The target was a HEPN domain-containing protein from Bacillota.

Target sequence: MSDIQLKHDLARAKMEKAREAWEEALWCFKGEKYPATVNRLYYSMYRACLAVLTFESKIPVKHTAVIGHVNKKYVKQGLLPTELGRFLHRLQTARVEGDYKGKEFTREEVEELIAYGETALTVIENLVNKVIFQYKELNGSSELD

Starting minibinder sequence: SGAILRELRQFMQQYLTPRKRRRFRPAFREIARRLREAQKKAGPLRKFKVFAEAQAVAKDIIEAAQDPEEDEQ

Here is the predicted structure of the unmutated complex.
Amino acid sequence: MSDIQLKHDLARAKMEKAREAWEEALWCFKGEKYPATVNRLYYSMYRACLAVLTFESKIPVKHTAVIGHVNKKYVKQGLLPTELGRFLHRLQTARVEGDYKGKEFTREEVEELIAYGETALTVIENLVNKVIFQYKELNGSSELD
Amino acid sequence: SGAILRELRQFMQQYLTPRKRRRFRPAFREIARRLREAQKKAGPLRKFKVFAEAQAVAKDIIEAAQDPEEDEQ
């Protein structure tokens, strides 16, 4: 398996893991487990951001730094909307509050996070596909069909 | 938000045939208009959703660039 094909498959596998965490969040939400919902939303976004960064030669080890790297590289450069950056920061804060500080979330707060998360996952996945295409253009000699 | 439109326009010029560029010009102009309107008037979630719509248009254009059968009509 070529290095290009291996990284392509890895990026897709990371997006699959992000989609799994998303589905877990929806399941937790239906069970009214709001801190767990926020946790799963957070890791869904983190895994999607990891997929974006698959083709980087060096990426941050810490998951919070992964999200920060995407903000710096894409959001601050205007390649992703500022609304995504604000949401990711808000979600990161909410996850810490839920996991470590015992915050009680209202249903309404979590519903809003889900609404943003749904769009965020779509937007990040679309960027993953763009980055895969760009990587193949720089390193591949054959057309994608 | 200007970066996505600039990148998409450059992609269309570089990778689409003239026929494909004509096909997608209306969709590109419409999503450019919607993005500009959302930047002026919309709340944060609506801006975010309009950005996702722009990405969907970009996806369609990228897929068309990879479809050799369309160029033979």
């Amino acid at each position: 398996m070529s290095d290009i094909q291996l990284k392509h498959d890895l990026a897709r596998a990371k997006m699959e893991k992000a989609r799994e965490a998303w589905e877990e969040a929806l399941w937790c939400f239906k069970g009214e487990k709001y801190p767990a919902t926020v946790n799963r939303l957070y890791y869904s976004m983190y895994r999607a951001c990891l997929a974006v960064l698959t083709f980087e030669s060096k990426i941050p080890v810490k998951h919070t730094a992964v999200i920060g790297h995407v903000n710096k590289k894409y959001v601050k450069q205007g390649l992703l909307p500022t609304e995504l950056g604000r949401f990711l920061h808000r979600l990161q804060t909410a996850r810490v509050e839920g996991d470590y500080k015992g915050k009680e979330f209202t249903r309404e707060e979590v519903e809003e996070l889900i609404a943003y998360g749904e769009t965020a996952l779509t937007v990040i996945e679309n960027l993953v596909n763009k980055v895969i295409f760009q990587y193949k253009e720089l390193n591949g000699s054959s057309e994608l069909d | 938000s200007g970066a996505i439109l600039r990148e998409l326009r450059q992609f269309m010029q570089q990778y689409l045939t003239p026929r494909k560029r004509r096909r997608f010009r209306p969709a590109f102009r419409e999503i450019a208009r919607r993005l500009r309107e959302a930047q002026k008037k919309a709340g944060p979630l609506r801006k975010f959703k309009v950005f996702a719509e722009a990405q969907a248009v970009a996806k369609d254009i990228i897929e068309a660039a990879q479809d050799p059968e369309e160029d033979e009509q």

All structures and binding outcomes here were computed, and none was measured experimentally.

## Trial 1: Q66L

Binder Q66, in helix 3, had no assignable contacts because the starting design could not be placed reliably on the target. For the Q66L variant, predicted affinity fell. Its placement was also uncertain, leaving the cost of leucine unexplained.

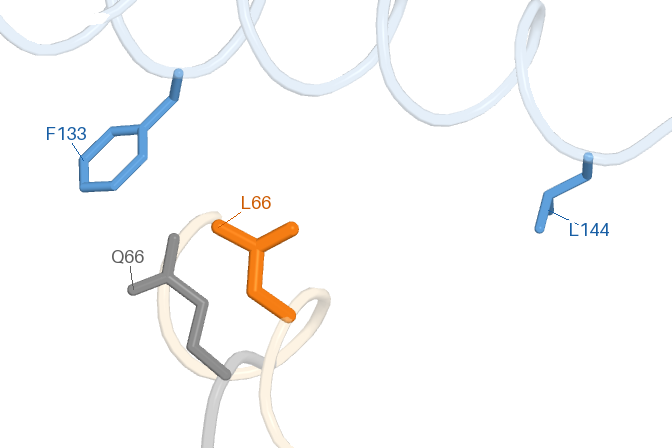
Q66L with target F133 and L144, showing the old side chain in gray, the new one in orange and target residues in blue. Dashes in these pictures mark polar contacts in a single prediction; the description keeps to bonds found in a majority of the models.

## Trial 2: P44L

Leucine replaced the binder's rigid P44, a helix 3 residue with no established partners. The bottom line on P44L was poorer predicted binding. Proline can favor the start of a helix, but no dependable pose supported that explanation.

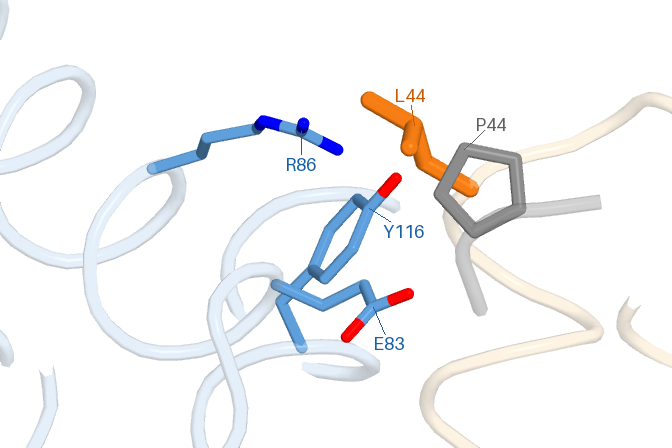
P44L with target E83, R86 and Y116.

## Trial 3: P44K

The same proline, its contacts unknown, became a flexible, positively charged lysine. With P44K, the design ended up binding worse in the model. The pose stayed unresolved, although losses with two such different side chains suggested that proline itself was useful.

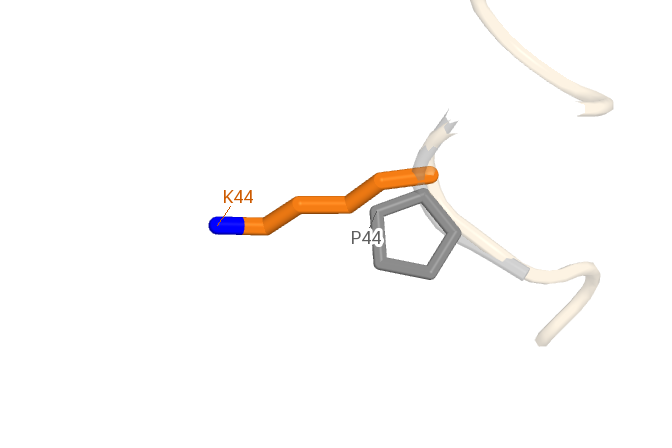
P44K, with the old binder laid onto the new pose and no target residue near enough to draw.

## Trial 4: Q66K

Lysine added a positive charge at binder Q66, whose partners were undetermined. What Q66K did was leave predicted affinity about unchanged. No trustworthy pose emerged, though the contrast with leucine hinted that this position preferred a polar residue. The start remained the working design.

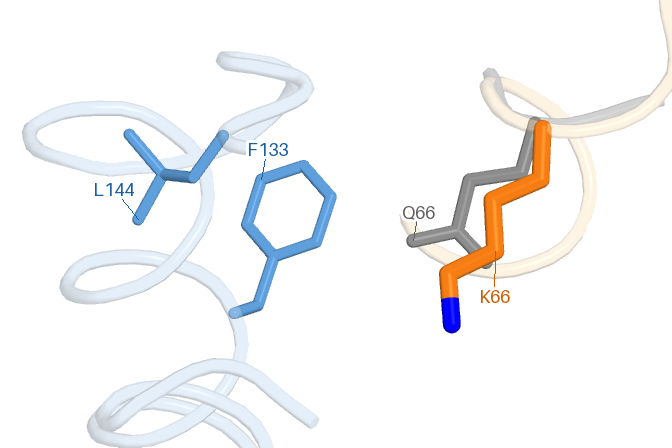
Q66K with target F133 and L144.

## Trial 5: L45R

Arginine replaced the binder's hydrophobic L45, in helix 3, which had no reliable contacts. For L45R, computed affinity dropped relative to the working design. The complex was too uncertain to show why.

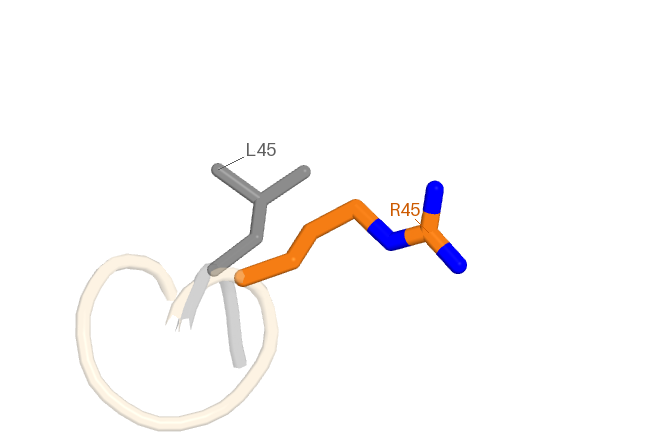
L45R, with the old binder overlaid on the new pose and no target residue within drawing range.

## Trial 6: F51I

The binder's aromatic F51, another helix 3 residue without defined partners, became a smaller, branched isoleucine. The verdict on F51I was weaker predicted binding. Losing the ring may have mattered, but the variant had no credible pose to confirm it.

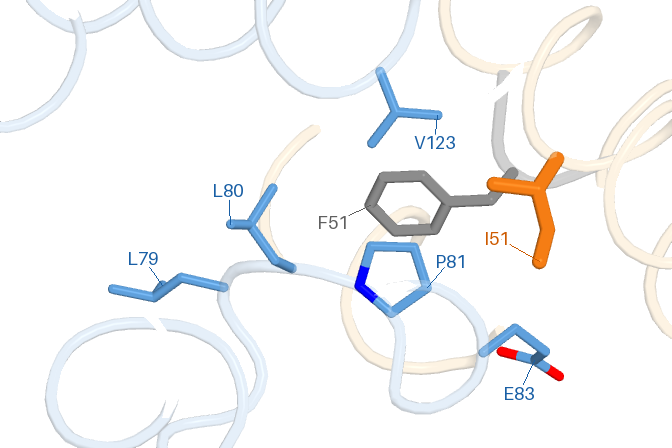
F51I with target L79, L80, P81, E83 and V123.

## Trial 7: L45S

Binder L45, its neighbors on the target unknown, was shortened to a polar serine. As for L45S, the design was predicted to bind worse. Placement remained doubtful, but together with L45R this suggested a preference for a hydrophobic side chain.

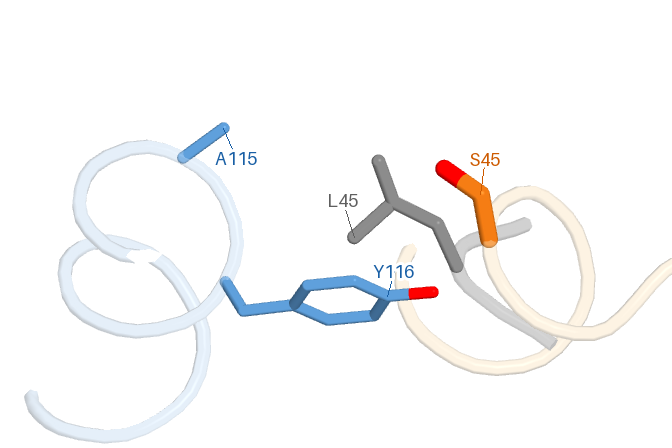
L45S with target A115 and Y116.

## Trial 8: Q55R

Arginine replaced the neutral amide of binder Q55, in helix 3, for which no contacts could be assigned. The effect of Q55R was to lower modelled affinity. Without a settled pose, neither length nor charge could be blamed.

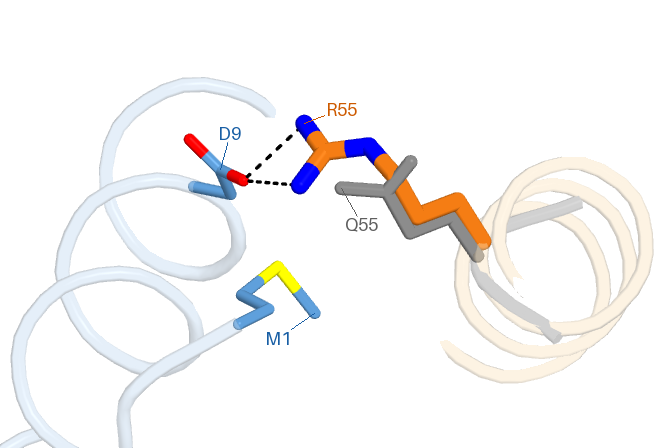
Q55R with target M1 and D9, the old binder laid onto the new pose.

## Trial 9: F48A

Alanine removed the ring of binder F48, a helix 3 residue whose partners were unresolved. For the F48A variant, expected affinity declined. Lost hydrophobic bulk was a plausible cause, although the binding geometry remained uncertain.

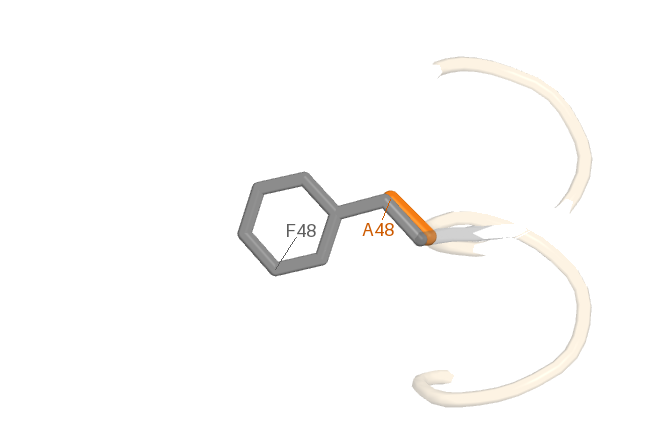
F48A, with the old binder superimposed on the new pose and no target residue close enough to show.

## Trial 10: K59N

The binder's long, charged K59, in helix 3 and without defined contacts, became a short, neutral asparagine. The bottom line on K59N was greatly improved predicted binding.

The binder now took a well-defined pose, with N59 hydrogen-bonded to target N126. A compact amide can both donate and accept hydrogen bonds, and it probably fitted where lysine could not. This variant became the working design.

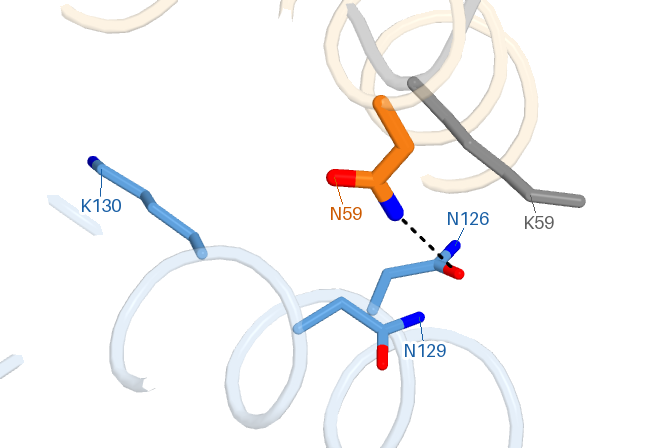
K59N with target N126, N129 and K130.

## Trial 11: F48M

Methionine replaced binder F48, which in the working design lay against target P81, E83, L84, Y116, T119, A120 and V123. With F48M, the design ended up binding far better in the model.

M48 kept those partners except P81 and V123. Binder P44 gained contact with target E83 and Y116, while binder L45 reached target T119 but lost its backbone hydrogen bond to Y116. Binder Y15 and F51 lost their packing against target E137 and V123, respectively. A flexible but still sizeable side chain may have settled into this largely hydrophobic patch more comfortably than a rigid ring. F48M was carried forward.

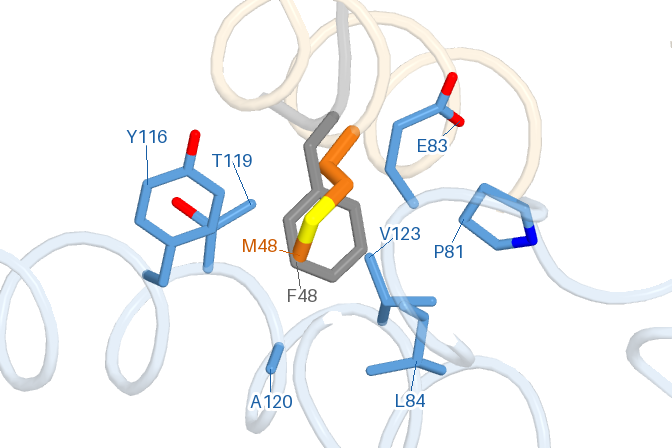
F48M with target P81, E83, L84, Y116, T119, A120 and V123.

## Trial 12: Y15R

Binder Y15, in helix 1, only grazed target L138 before it became arginine. What Y15R did was keep predicted affinity about the same. R15 formed a salt bridge with target E137, while binder L45 lost contact with target T119. Peripheral charge pairs compete with water, which may explain the lack of benefit. The substitution was not kept.

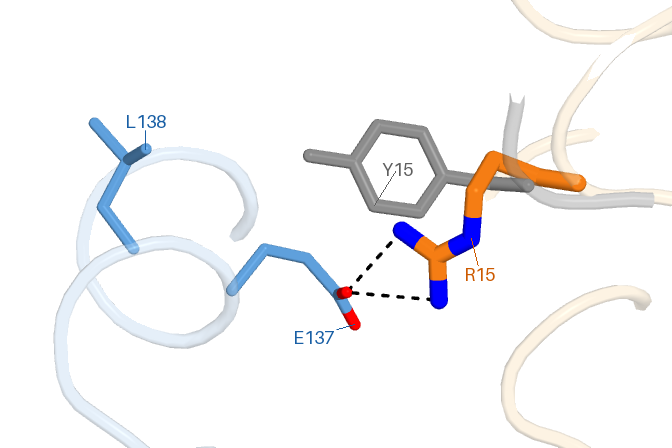
Y15R with target E137 and L138.

## Trial 13: N59Q

Glutamine added one methylene to binder N59, which hydrogen-bonded to the backbone of target N126. For N59Q, predicted affinity fell relative to the working design.

Q59 lost that bond and merely brushed target N129. The backbone of binder A52 also lost its hydrogen bond to target N126, and binder L45 left target T119, although binder F51 regained target V123. With the amide unchanged, side-chain length was the likely problem.

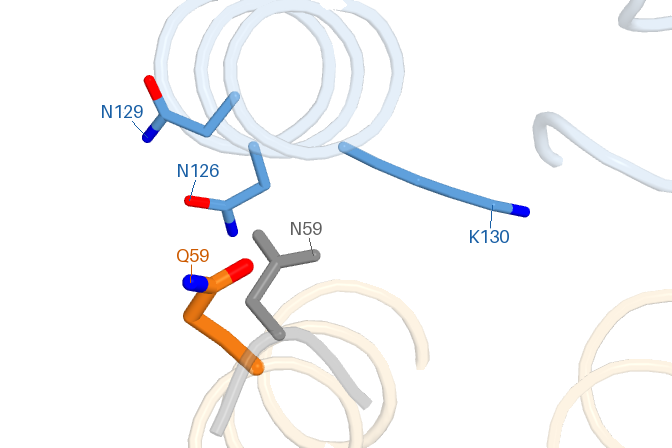
N59Q with target N126, N129 and K130.

## Trial 14: I4F

Phenylalanine replaced binder I4, in helix 1, which made only slight contact with target loop residues G78 and L79. The verdict on I4F was improved computed binding.

The backbone of F4 hydrogen-bonded to that of target G78, so the ring probably helped indirectly, by shifting the helix. Binder N59 gained contact with target F133, while binder L45, F51 and Q66 lost target T119, L79 and F133, respectively. I4F joined the working design.

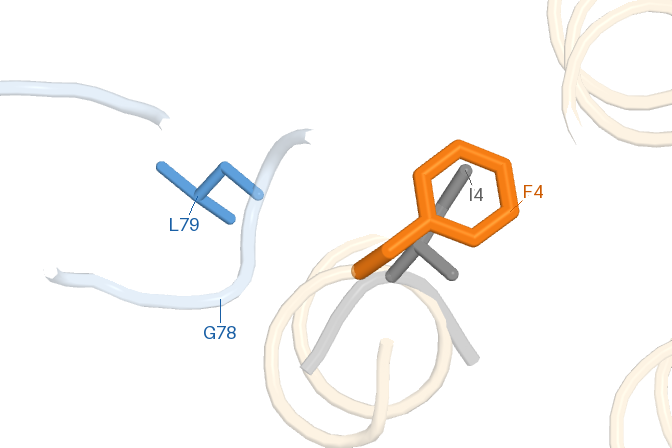
I4F with target G78 and L79.

## Trial 15: K47F

Binder K47, in helix 3, rested against target E83 and formed a salt bridge with it before becoming phenylalanine. As for K47F, the design was expected to bind about as well as before. The ring lay against target P81 and E83, perhaps offsetting the lost charge pair with nonpolar contact. Lysine was retained.

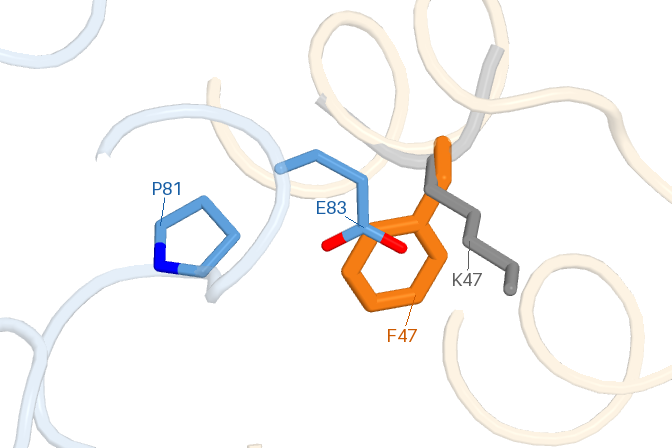
K47F with target P81 and E83.

## Trial 16: S1D

Aspartate put a negative charge on S1, in the binder's N-terminal loop, which skimmed target G78. S1D left modelled affinity essentially unchanged. D1 made the same faint contact, apparently finding no partner for its charge, and was not adopted.

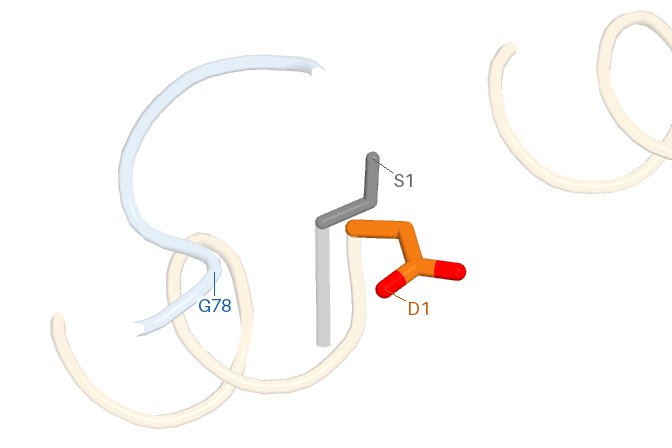
S1D with target G78.

## Trial 17: S1N

The same serine, at the edge of target G78, became a neutral asparagine. For S1N, predicted affinity stayed level. N1 hardly engaged G78 either, and binder N59 lost contact with target F133. The terminus seemed to contribute little, and serine stayed.

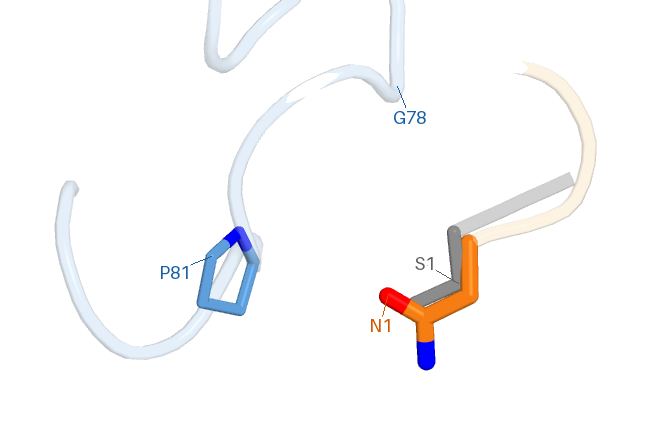
S1N with target G78 and P81.

## Trial 18: K49T

A short, branched threonine replaced binder K49, which leaned on target T119 from helix 3. The bottom line on K49T was poorer predicted binding.

T49 scarcely reached T119. Binder L45 picked up that contact, but binder M48 lost target A120 and binder N59 lost target F133. Threonine's shorter reach and lower helix propensity may both have unsettled the packing along the helix.

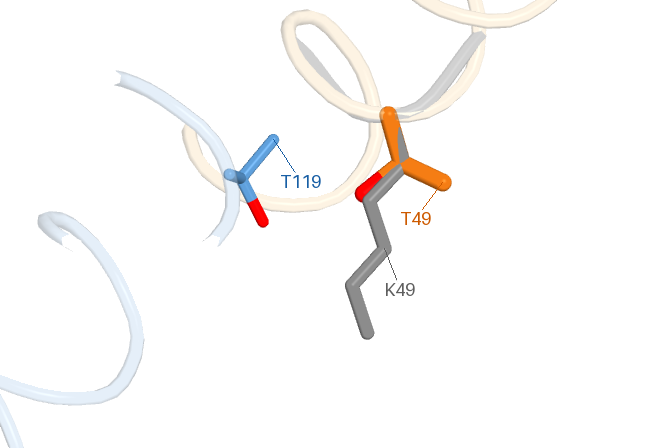
K49T with target T119.

## Trial 19: A3P

Proline replaced binder A3, which sat against target G78 near the start of helix 1. With A3P, the design ended up binding about as well as before in the model. P3 contacted target Q77 as well as G78. Proline is often tolerated in a helix's first turn, which probably applied here, but it was not carried forward.

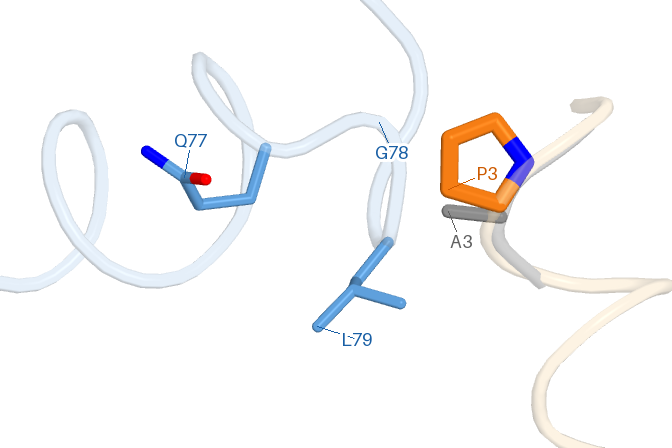
A3P with target Q77, G78 and L79.

## The resulting design

The best design was I4F+F48M+K59N, predicted to bind far better than the start and with a confidently modelled interface.

Final sequence: SGAFLRELRQFMQQYLTPRKRRRFRPAFREIARRLREAQKKAGPLRKMKVFAEAQAVANDIIEAAQDPEEDEQ

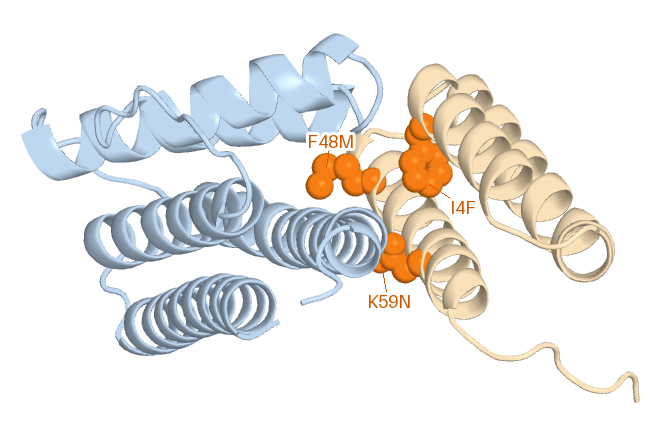
The whole final complex, with the target in pale blue, the binder in pale orange and the I4F+F48M+K59N side chains as orange spheres.

## What the predictions favored

Binder helix 3 carried most of the predicted interface. The predictions favored a flexible, hydrophobic methionine at position 48, against target E83, L84, T119 and A120, and a short amide at 59, bonded to the backbone of target N126. Binder Q55 and the A52 backbone also hydrogen-bonded to N126.

Around these, the favored design had proline at 44 and leucine at 45 against target Y116, a long side chain at 49 reaching target T119, and an aromatic ring at 51 against target L80, P81 and V123. Binder I62 and E63 covered target F133, and binder E7 paired with target K130, though these positions were never varied. In helix 1, phenylalanine was preferred to isoleucine at 4, beside target G78. Positions 1, 3, 15 and 47 tolerated the substitutions tried without gain.

The predictions argued against lengthening residue 59 or placing threonine at 49. Less securely, because those poses were uncertain, they also disfavored alanine at 48, leucine at 66 and the replacements tried for binder P44, L45, F51 and Q55.